Side-chain edits in a minibinder against a host attachment protein

The target is a host attachment protein from Alphaproteobacteria.

Target sequence: MKPTRSWIVVADGAQARILENQGPGKGLIPLPEKEMQQTLRPSRDIDADRPGRSHDRVGPGRHAVEPPTDAHREEKRRFAEELANRLNAAALNHSYDRLILVAPAKTLGDLRQALSKEAAAKIDGELSKDLTSFSDHDLPGHLGSVIAL

Starting binder sequence: PSEEELVEIFIRMIEENASDDEMIKVLKKFKELGLSVEEIYLRIIKALKDPKYKEKVQSVFRKFVEEENQ

A model of the two together, with the target as the first chain:
């Protein structure tokens, strides 16, 4: 009898990991080949690195303000769309039975917009948090509300 | 035909509302080139410019996978 395979997707707008659980007590198996990453760099930060713009190096905090969020918003939306396309393909190939989505609210919304009916039907839980900074070792401690590991 | 030519053919068939059977024949040719279902799907979705066809693509692929498992 094949185990029920749950995929836990841990993502934000710039990175995503997928881990597999094969039933209660089986823990998490990282799928490193499924990792995705992108770099988000506003064009203003690129210009600020030019010679002769030294004022960006003299003050704390003043240059942490990002350019308009619309540019990052569209990059994050496209990232989520690309992640969803991979989940859609994997659903067609029967690679997972259940899907747990762990991401900030905007990323969850973007994923829902882009997931196929097949993939969306496998959603078994959602957690509206950015857990991408936690190691594979530390993740299980944060997932108790959405899956028994 | 090359992978790129097959992608172009499939996209045209989707846009022209070709039969599922005709589109599945193209998917089988992709498989003969050694691509997995996932690889074929992602190439087609990447080339698909009009998102309104995404659901039709998904439907054809579902039928293809079902027929391959018989």
């Amino acid at each position: 009898m094949k185990p029920t395979r749950s995929w836990i997707v841990v993502a934000d707008g710039a990175q995503a990991r997928i881990l597999e659980n094969q039933g209660p007590g089986k823990g998490l198996i990282p799928l490193p080949e499924k990792e995705m990453q992108q770099t988000l760099r506003p064009s203003r930060d690129i210009d600020a690195d030019r010679p002769g713009r030294s004022h960006d190096r003299v003050g704390p905090g003043r240059h942490a303000v990002e350019p308009p969020t619309d540019a990052h918003r569209e990059e994050k939306r496209r990232f989520a769309e690309e992640l969803a396309n991979r989940l859609n393909a994997a659903a067609l190939n029967h690679s997972y039975d259940r899907l747990i989505l762990v991401a900030p609210a905007k990323t969850l919304g973007d994923l829902r917009q882009a997931l196929s009916k097949e993939a969306a039907a496998k959603i078994d839980g959602e957690l509206s948090k950015d857990l991408t900074s936690f190691s594979d070792h530390d993740l299980p401690g944060h997932l108790g509300s959405v899956i028994a590991l | 035909p090359s992978e790129e030519e097959l992608v172009e053919i499939f996209i045209r068939m989707i846009e022209e509302n070709a039969s599922d059977d005709e589109m599945i024949k193209v998917l089988k040719k992709f498989k003969e080139l050694g691509l997995s279902v996932e690889e074929i799907y992602l190439r087609i979705i990447k080339a698909l410019k009009d998102p309104k066809y995404k659901e039709k693509v998904q439907s054809v692929f579902r039928k293809f996978v079902e027929e391959e498992n018989q």

All structures and effects on binding here are computed predictions, presumably reasonable but not measured.

The first variant puts arginine in place of the binder's Glu55 and methionine in place of Gln58, both in helix 4. Glu55 grazes target Lys117, while Gln58 rests against target Leu92 and Ser116 and hydrogen bonds to Glu118. The variant ranks worse than the start, which remains the working design. Arg55 finds no steady partner, Met58 touches only target Leu92, and the binder's Tyr41 and Ile45 lose contacts. Neither edit can be blamed alone.

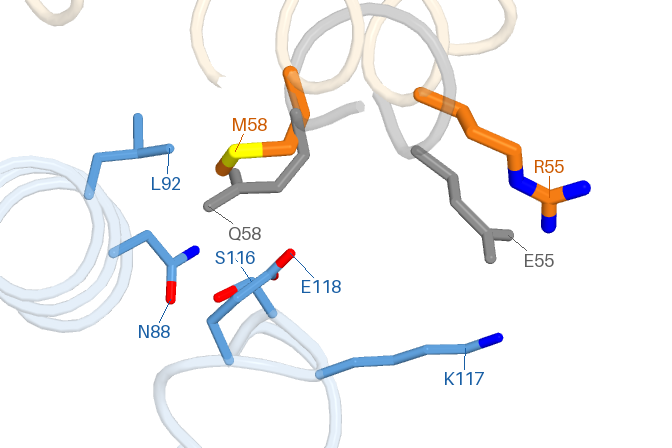
Arginine in place of Glu55 and methionine in place of Gln58, with old side chains gray, new ones orange, and target Leu92, Ser116, Lys117 and Glu118 blue. Here and below, any dashes link polar atoms that lie close in one sampled model; the description keeps to bonds found in a majority of the models.

In binder helix 3, Glu38 forms a salt bridge with target Lys34 and lies against Ala89 and Asn93. With glutamine in place of Glu38, predicted affinity decreases sharply. No reliable binding arrangement emerges. Glutamine is about as large as glutamate but neutral, so the negative charge probably matters.

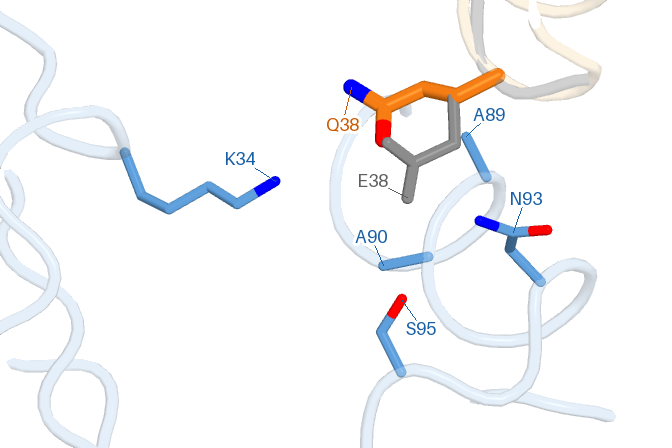
Glutamine in place of Glu38, overlaid on the earlier pose near target Lys34, Ala89 and Asn93.

Phenylalanine in place of Val65 enlarges a helix 4 side chain that only brushes target Leu92 and His94. This edit is predicted to impair binding. The ring meets target Leu92, Asn93 and His94, but binder Gln58 loses its contacts with target Ser116 and Glu118. The added bulk may shift the helix.

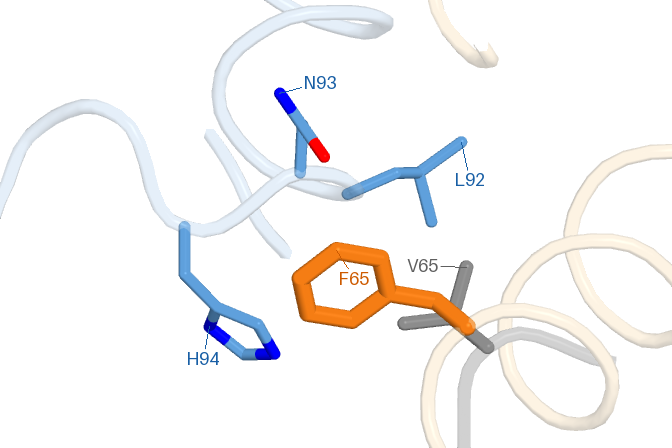
Phenylalanine in place of Val65, beside target Leu92, Asn93 and His94.

Isoleucine in place of Gln58 replaces the polar side chain that reaches target Leu92, Ser116 and Glu118. The variant ranks worse. Isoleucine only skims those three residues, suggesting that a branched hydrocarbon is a poor match for this partly polar patch.

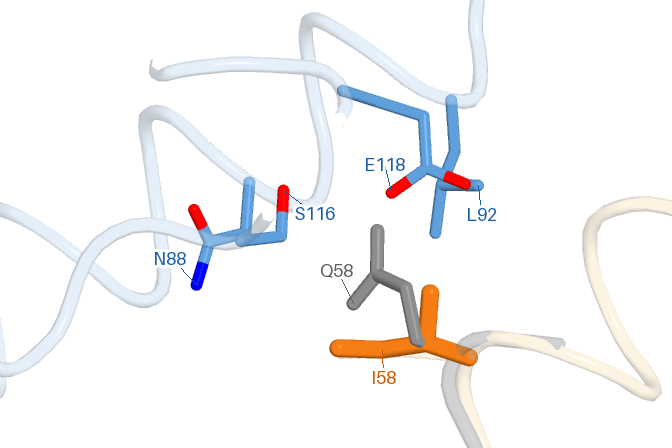
Isoleucine in place of Gln58, near target Leu92, Ser116 and Glu118.

Asparagine in place of Gln58 shortens that same side chain by one carbon while keeping its amide. The variant is predicted to bind far more tightly and becomes the working design. Asn58 hardly reaches target Ser116, but binder Tyr41 gains a hydrogen bond to target Asn88. A shorter polar residue may let its neighbors settle better, and the hydrogen bond to target Glu118 appears dispensable.

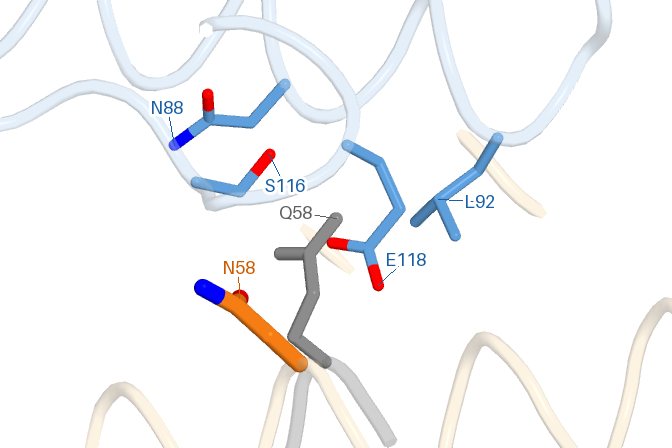
Asparagine in place of Gln58, near target Asn88, Leu92, Ser116 and Glu118.

The next variant has isoleucine in place of Val65, adding one carbon at the light contact with target Leu92 and His94. It ranks far worse than the working design. Ile65 presses on target Leu92 and binder Glu38 gains a hydrogen bond to target Ser95, but binder Phe61 leaves Leu92 and Tyr41 loses its new hydrogen bond. Crowding is again plausible, though size alone cannot explain so large a loss.

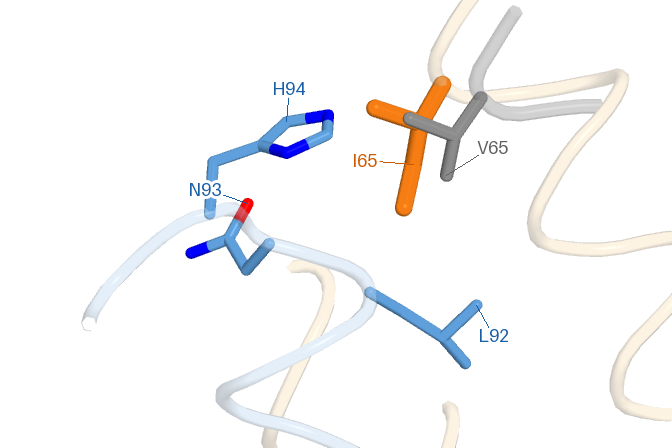
Isoleucine in place of Val65, beside target Leu92, Asn93 and His94.

Arginine in place of Glu38 reverses the charge of the residue that pairs with target Lys34 and touches Ala89. The edit is predicted to diminish binding greatly. The binder can no longer be placed with confidence, perhaps because repulsion from the lysine replaces attraction.

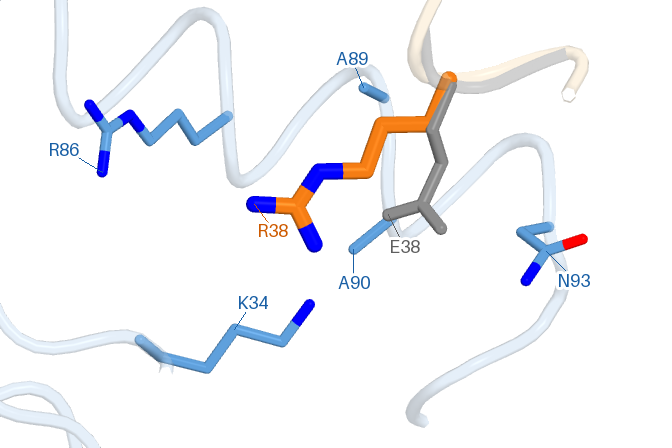
Arginine in place of Glu38, overlaid on the earlier pose near target Lys34, Arg86 and Ala89.

Another variant combines methionine in place of Lys54 with leucine in place of Asn58. From helix 4, Lys54 hydrogen bonds to target Asn85 and the backbone of Ala114, while Asn58 grazes target Ser116. Predicted affinity decreases steeply. The modelled complex is uncertain. Neither new side chain can donate a hydrogen bond, a possible cause, but their effects cannot be separated.

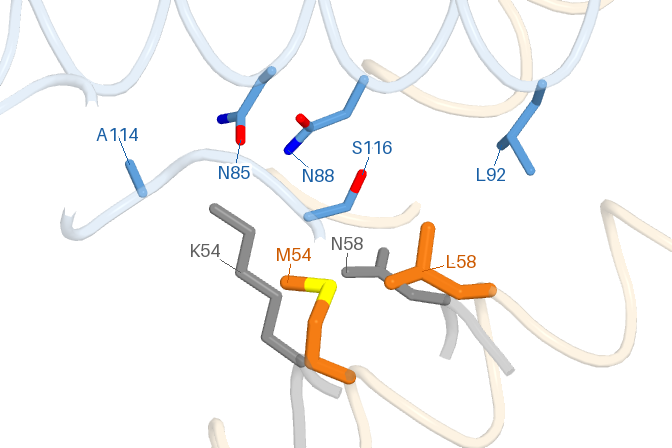
Methionine in place of Lys54 and leucine in place of Asn58, near target Asn85, Ala114 and Ser116.

Glycine in place of Ile45 removes a helix 3 side chain that leans on target Asn85. This variant is predicted to bind more weakly. Gly45 makes no lasting contact, and glycine's flexibility may also loosen the helix.

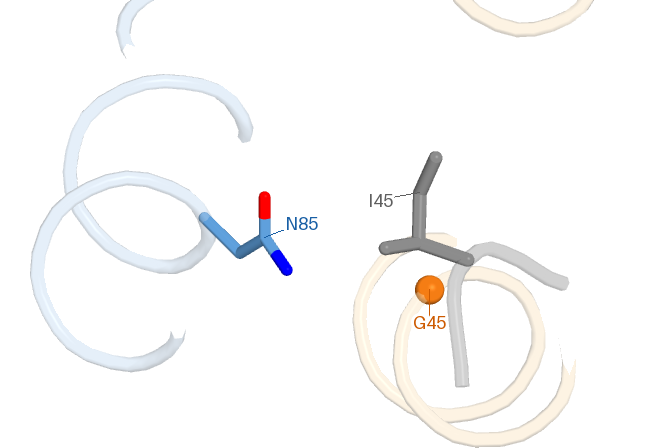
Glycine in place of Ile45, opposite target Asn85.

In helix 4, leucine in place of Glu55 comes together with histidine in place of Phe61. Glu55 lightly touches target Lys117, and Phe61 sits against target Leu92. The pair ranks far worse. No dependable pose is found. A more polar ring may suit the target's leucine poorly, or the lost charge near its lysine may matter.

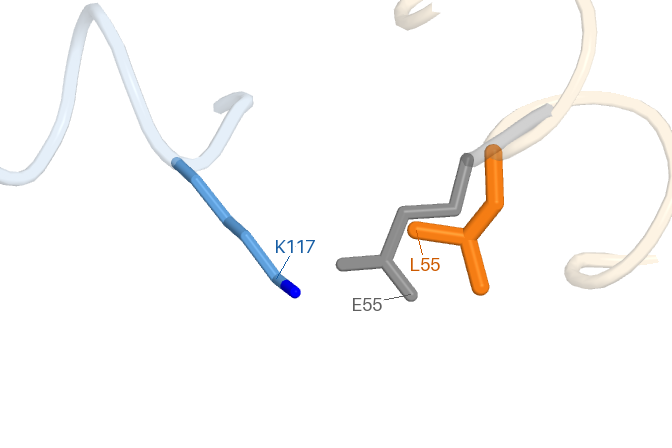
Leucine in place of Glu55, overlaid on the earlier pose near target Lys117.

Isoleucine in place of Glu38 puts a hydrocarbon where glutamate meets target Lys34 and Ala89. Predicted affinity decreases. Ile38 lies against target Ala89 and Asn93, but the salt bridge is gone, as is the hydrogen bond from binder Tyr41 to target Asn88. Nonpolar packing seems to compensate only partly for the charge.

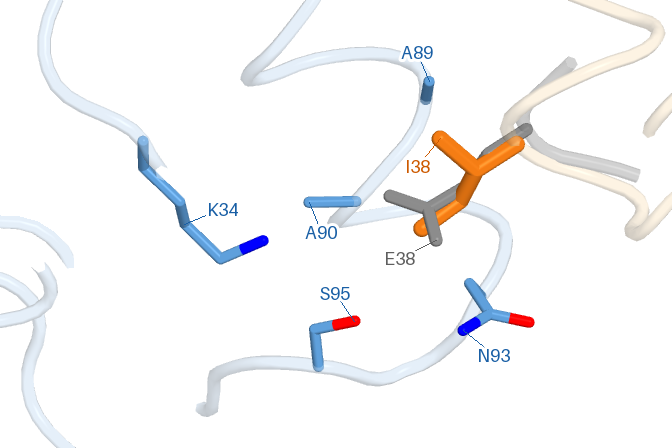
Isoleucine in place of Glu38, near target Lys34, Ala89 and Asn93.

Tryptophan in place of Phe61 enlarges the ring that covers target Leu92. The edit is predicted to impair binding severely. The binder's position becomes uncertain, so contacts offer no explanation, but the double ring may be too large for the space.

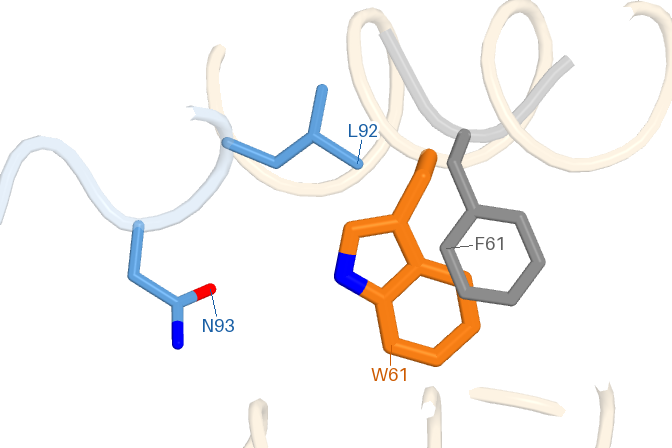
Tryptophan in place of Phe61, beside target Leu92 and Asn93.

Aspartate in place of Glu38 keeps the charge but shortens the side chain that reaches target Lys34 and Ala89. This variant ranks far worse. Asp38 touches target Ala89 and hydrogen bonds to Asn93, but forms no salt bridge. Binder Tyr41 loses its hydrogen bond, and Leu42 and Phe61 part from target Ala89 and Leu92, respectively. The position apparently needs reach as well as charge.

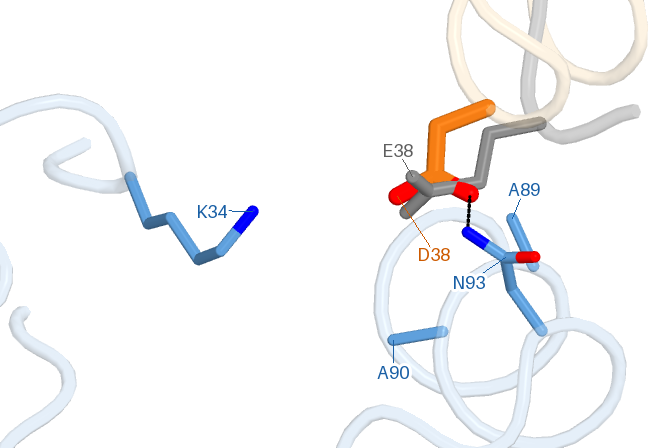
Aspartate in place of Glu38, near target Lys34, Ala89 and Asn93.

Leucine in place of Ile45 and serine in place of Lys54 alter two residues that contact target Asn85, with the lysine also bonding to the backbone of target Ala114. The variant is predicted to bind much more weakly. It has no convincing docked arrangement. Serine may be too short to span the lysine's partners, though leucine's different branching could also contribute.

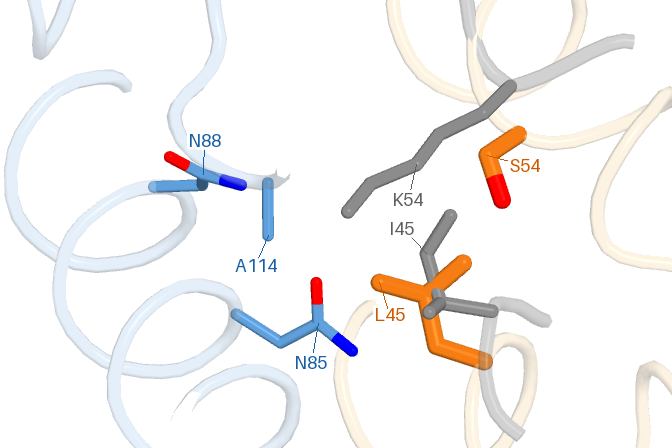
Leucine in place of Ile45 and serine in place of Lys54, near target Asn85, Asn88 and Ala114.

Leu42, in binder helix 3, nestles against Asn85, Arg86 and Ala89 on a target helix. Tyrosine in place of Leu42 is predicted to diminish binding greatly. The complex cannot be modelled confidently, possibly because the long, rigid ring does not fit between the helices.

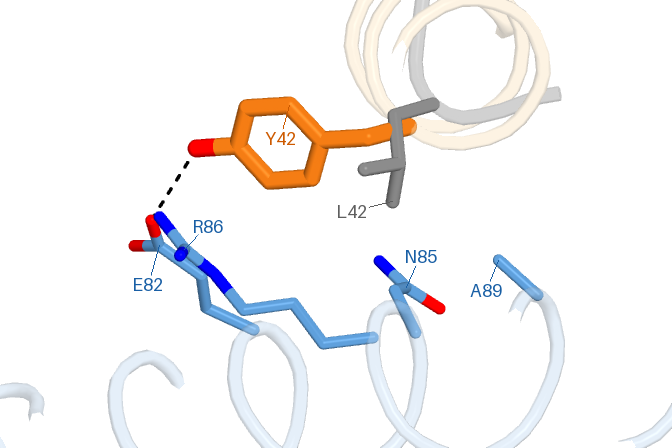
Tyrosine in place of Leu42, near target Glu82, Asn85, Arg86 and Ala89.

Leucine in place of Lys54 changes only the residue that hydrogen bonds to target Asn85 and Ala114. The result ranks far worse. Leu54 has no steady contact. Although binder Glu38 gains a hydrogen bond to target Ser95, binder Tyr41 loses its own, and Ile45 and Phe61 lose their packing. The lysine's long reach and terminal amine probably help hold the wider interface in register.

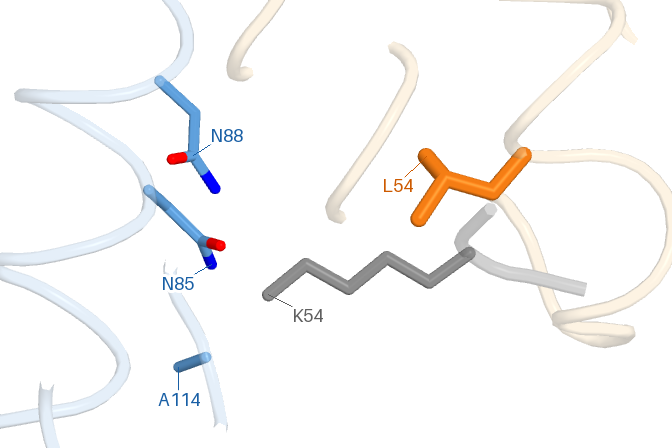
Leucine in place of Lys54, near target Asn85, Asn88 and Ala114.

The next variant carries proline in place of Glu3 and isoleucine in place of Val37. Glu3, in helix 1, has no stable target contact, while Val37, in helix 3, touches target Asn93. Together the edits are predicted to improve binding, and both enter the working design. Pro3 likewise finds no partner, whereas Ile37 reaches target Leu92 as well as Asn93. The extra nonpolar contact is a plausible reason, but an effect of proline on the binder itself is not excluded.

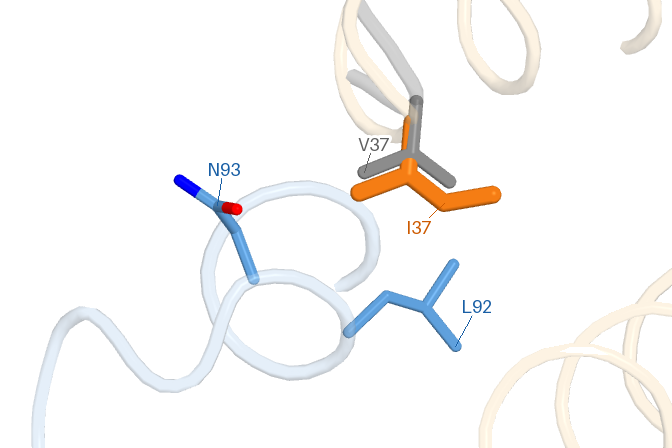
Isoleucine in place of Val37, beside target Leu92 and Asn93.

Alanine in place of Arg62 trims a helix 4 residue that lies along target Glu118 and forms a salt bridge with it. Predicted affinity increases, and the edit is kept. Ala62 still touches that glutamate, while binder Tyr41 gains packing against target Asn85, and binder Asn58 against target Ser116. The small side chain may allow a closer fit that outweighs the salt bridge.

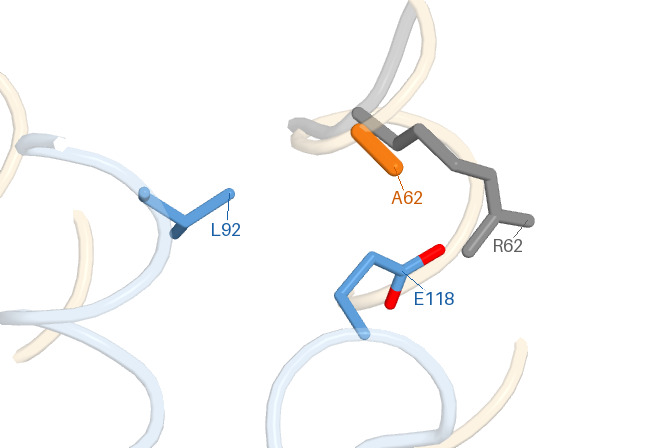
Alanine in place of Arg62, near target Leu92 and Glu118.

This working design, carrying Pro3, Ile37, Asn58 and Ala62, is the best overall. It ranks far better than the start, and its interface is predicted with confidence.

Final binder sequence: PSPEELVEIFIRMIEENASDDEMIKVLKKFKELGLSIEEIYLRIIKALKDPKYKEKVNSVFAKFVEEENQ

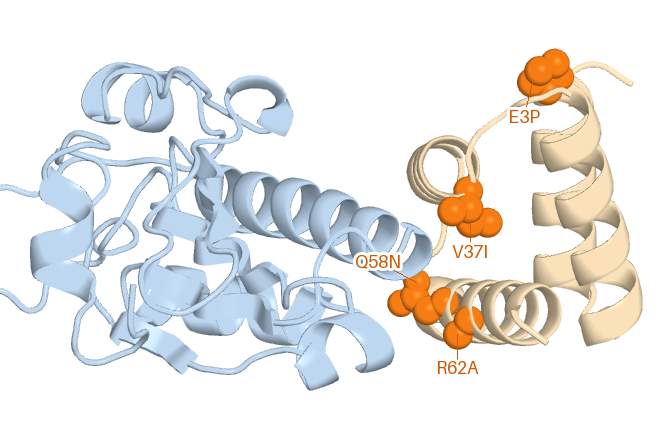
The whole final complex, with the target pale blue, the binder pale orange and side chains that differ from the start as orange spheres.

Against this target, the predictions favor an interface carried by binder helices 3 and 4, with nonpolar packing secured by long charged side chains. Glu38 supplies the charge and length to reach target Lys34, and binder Lys54 links target Asn85 to the Ala114 backbone. The binder's Ile37, Tyr41, Leu42, Ile45, Phe61 and Val65 cover the target helix from Asn85 to Asn93, with Tyr41 also hydrogen bonding to target Asn88. In the final model, binder Glu55 pairs with target Lys117 and binder Asn69 hydrogen bonds to target His94, though neither is tested alone.

The predictions also favor compact residues facing target Ser116 and Glu118: a short amide at binder position 58 and alanine at 62. They disfavor changing the charge or reach of Glu38, making positions 54 or 58 nonpolar, stripping the side chain from Ile45, and enlarging Leu42, Phe61 or Val65, even where a larger residue gains contacts of its own.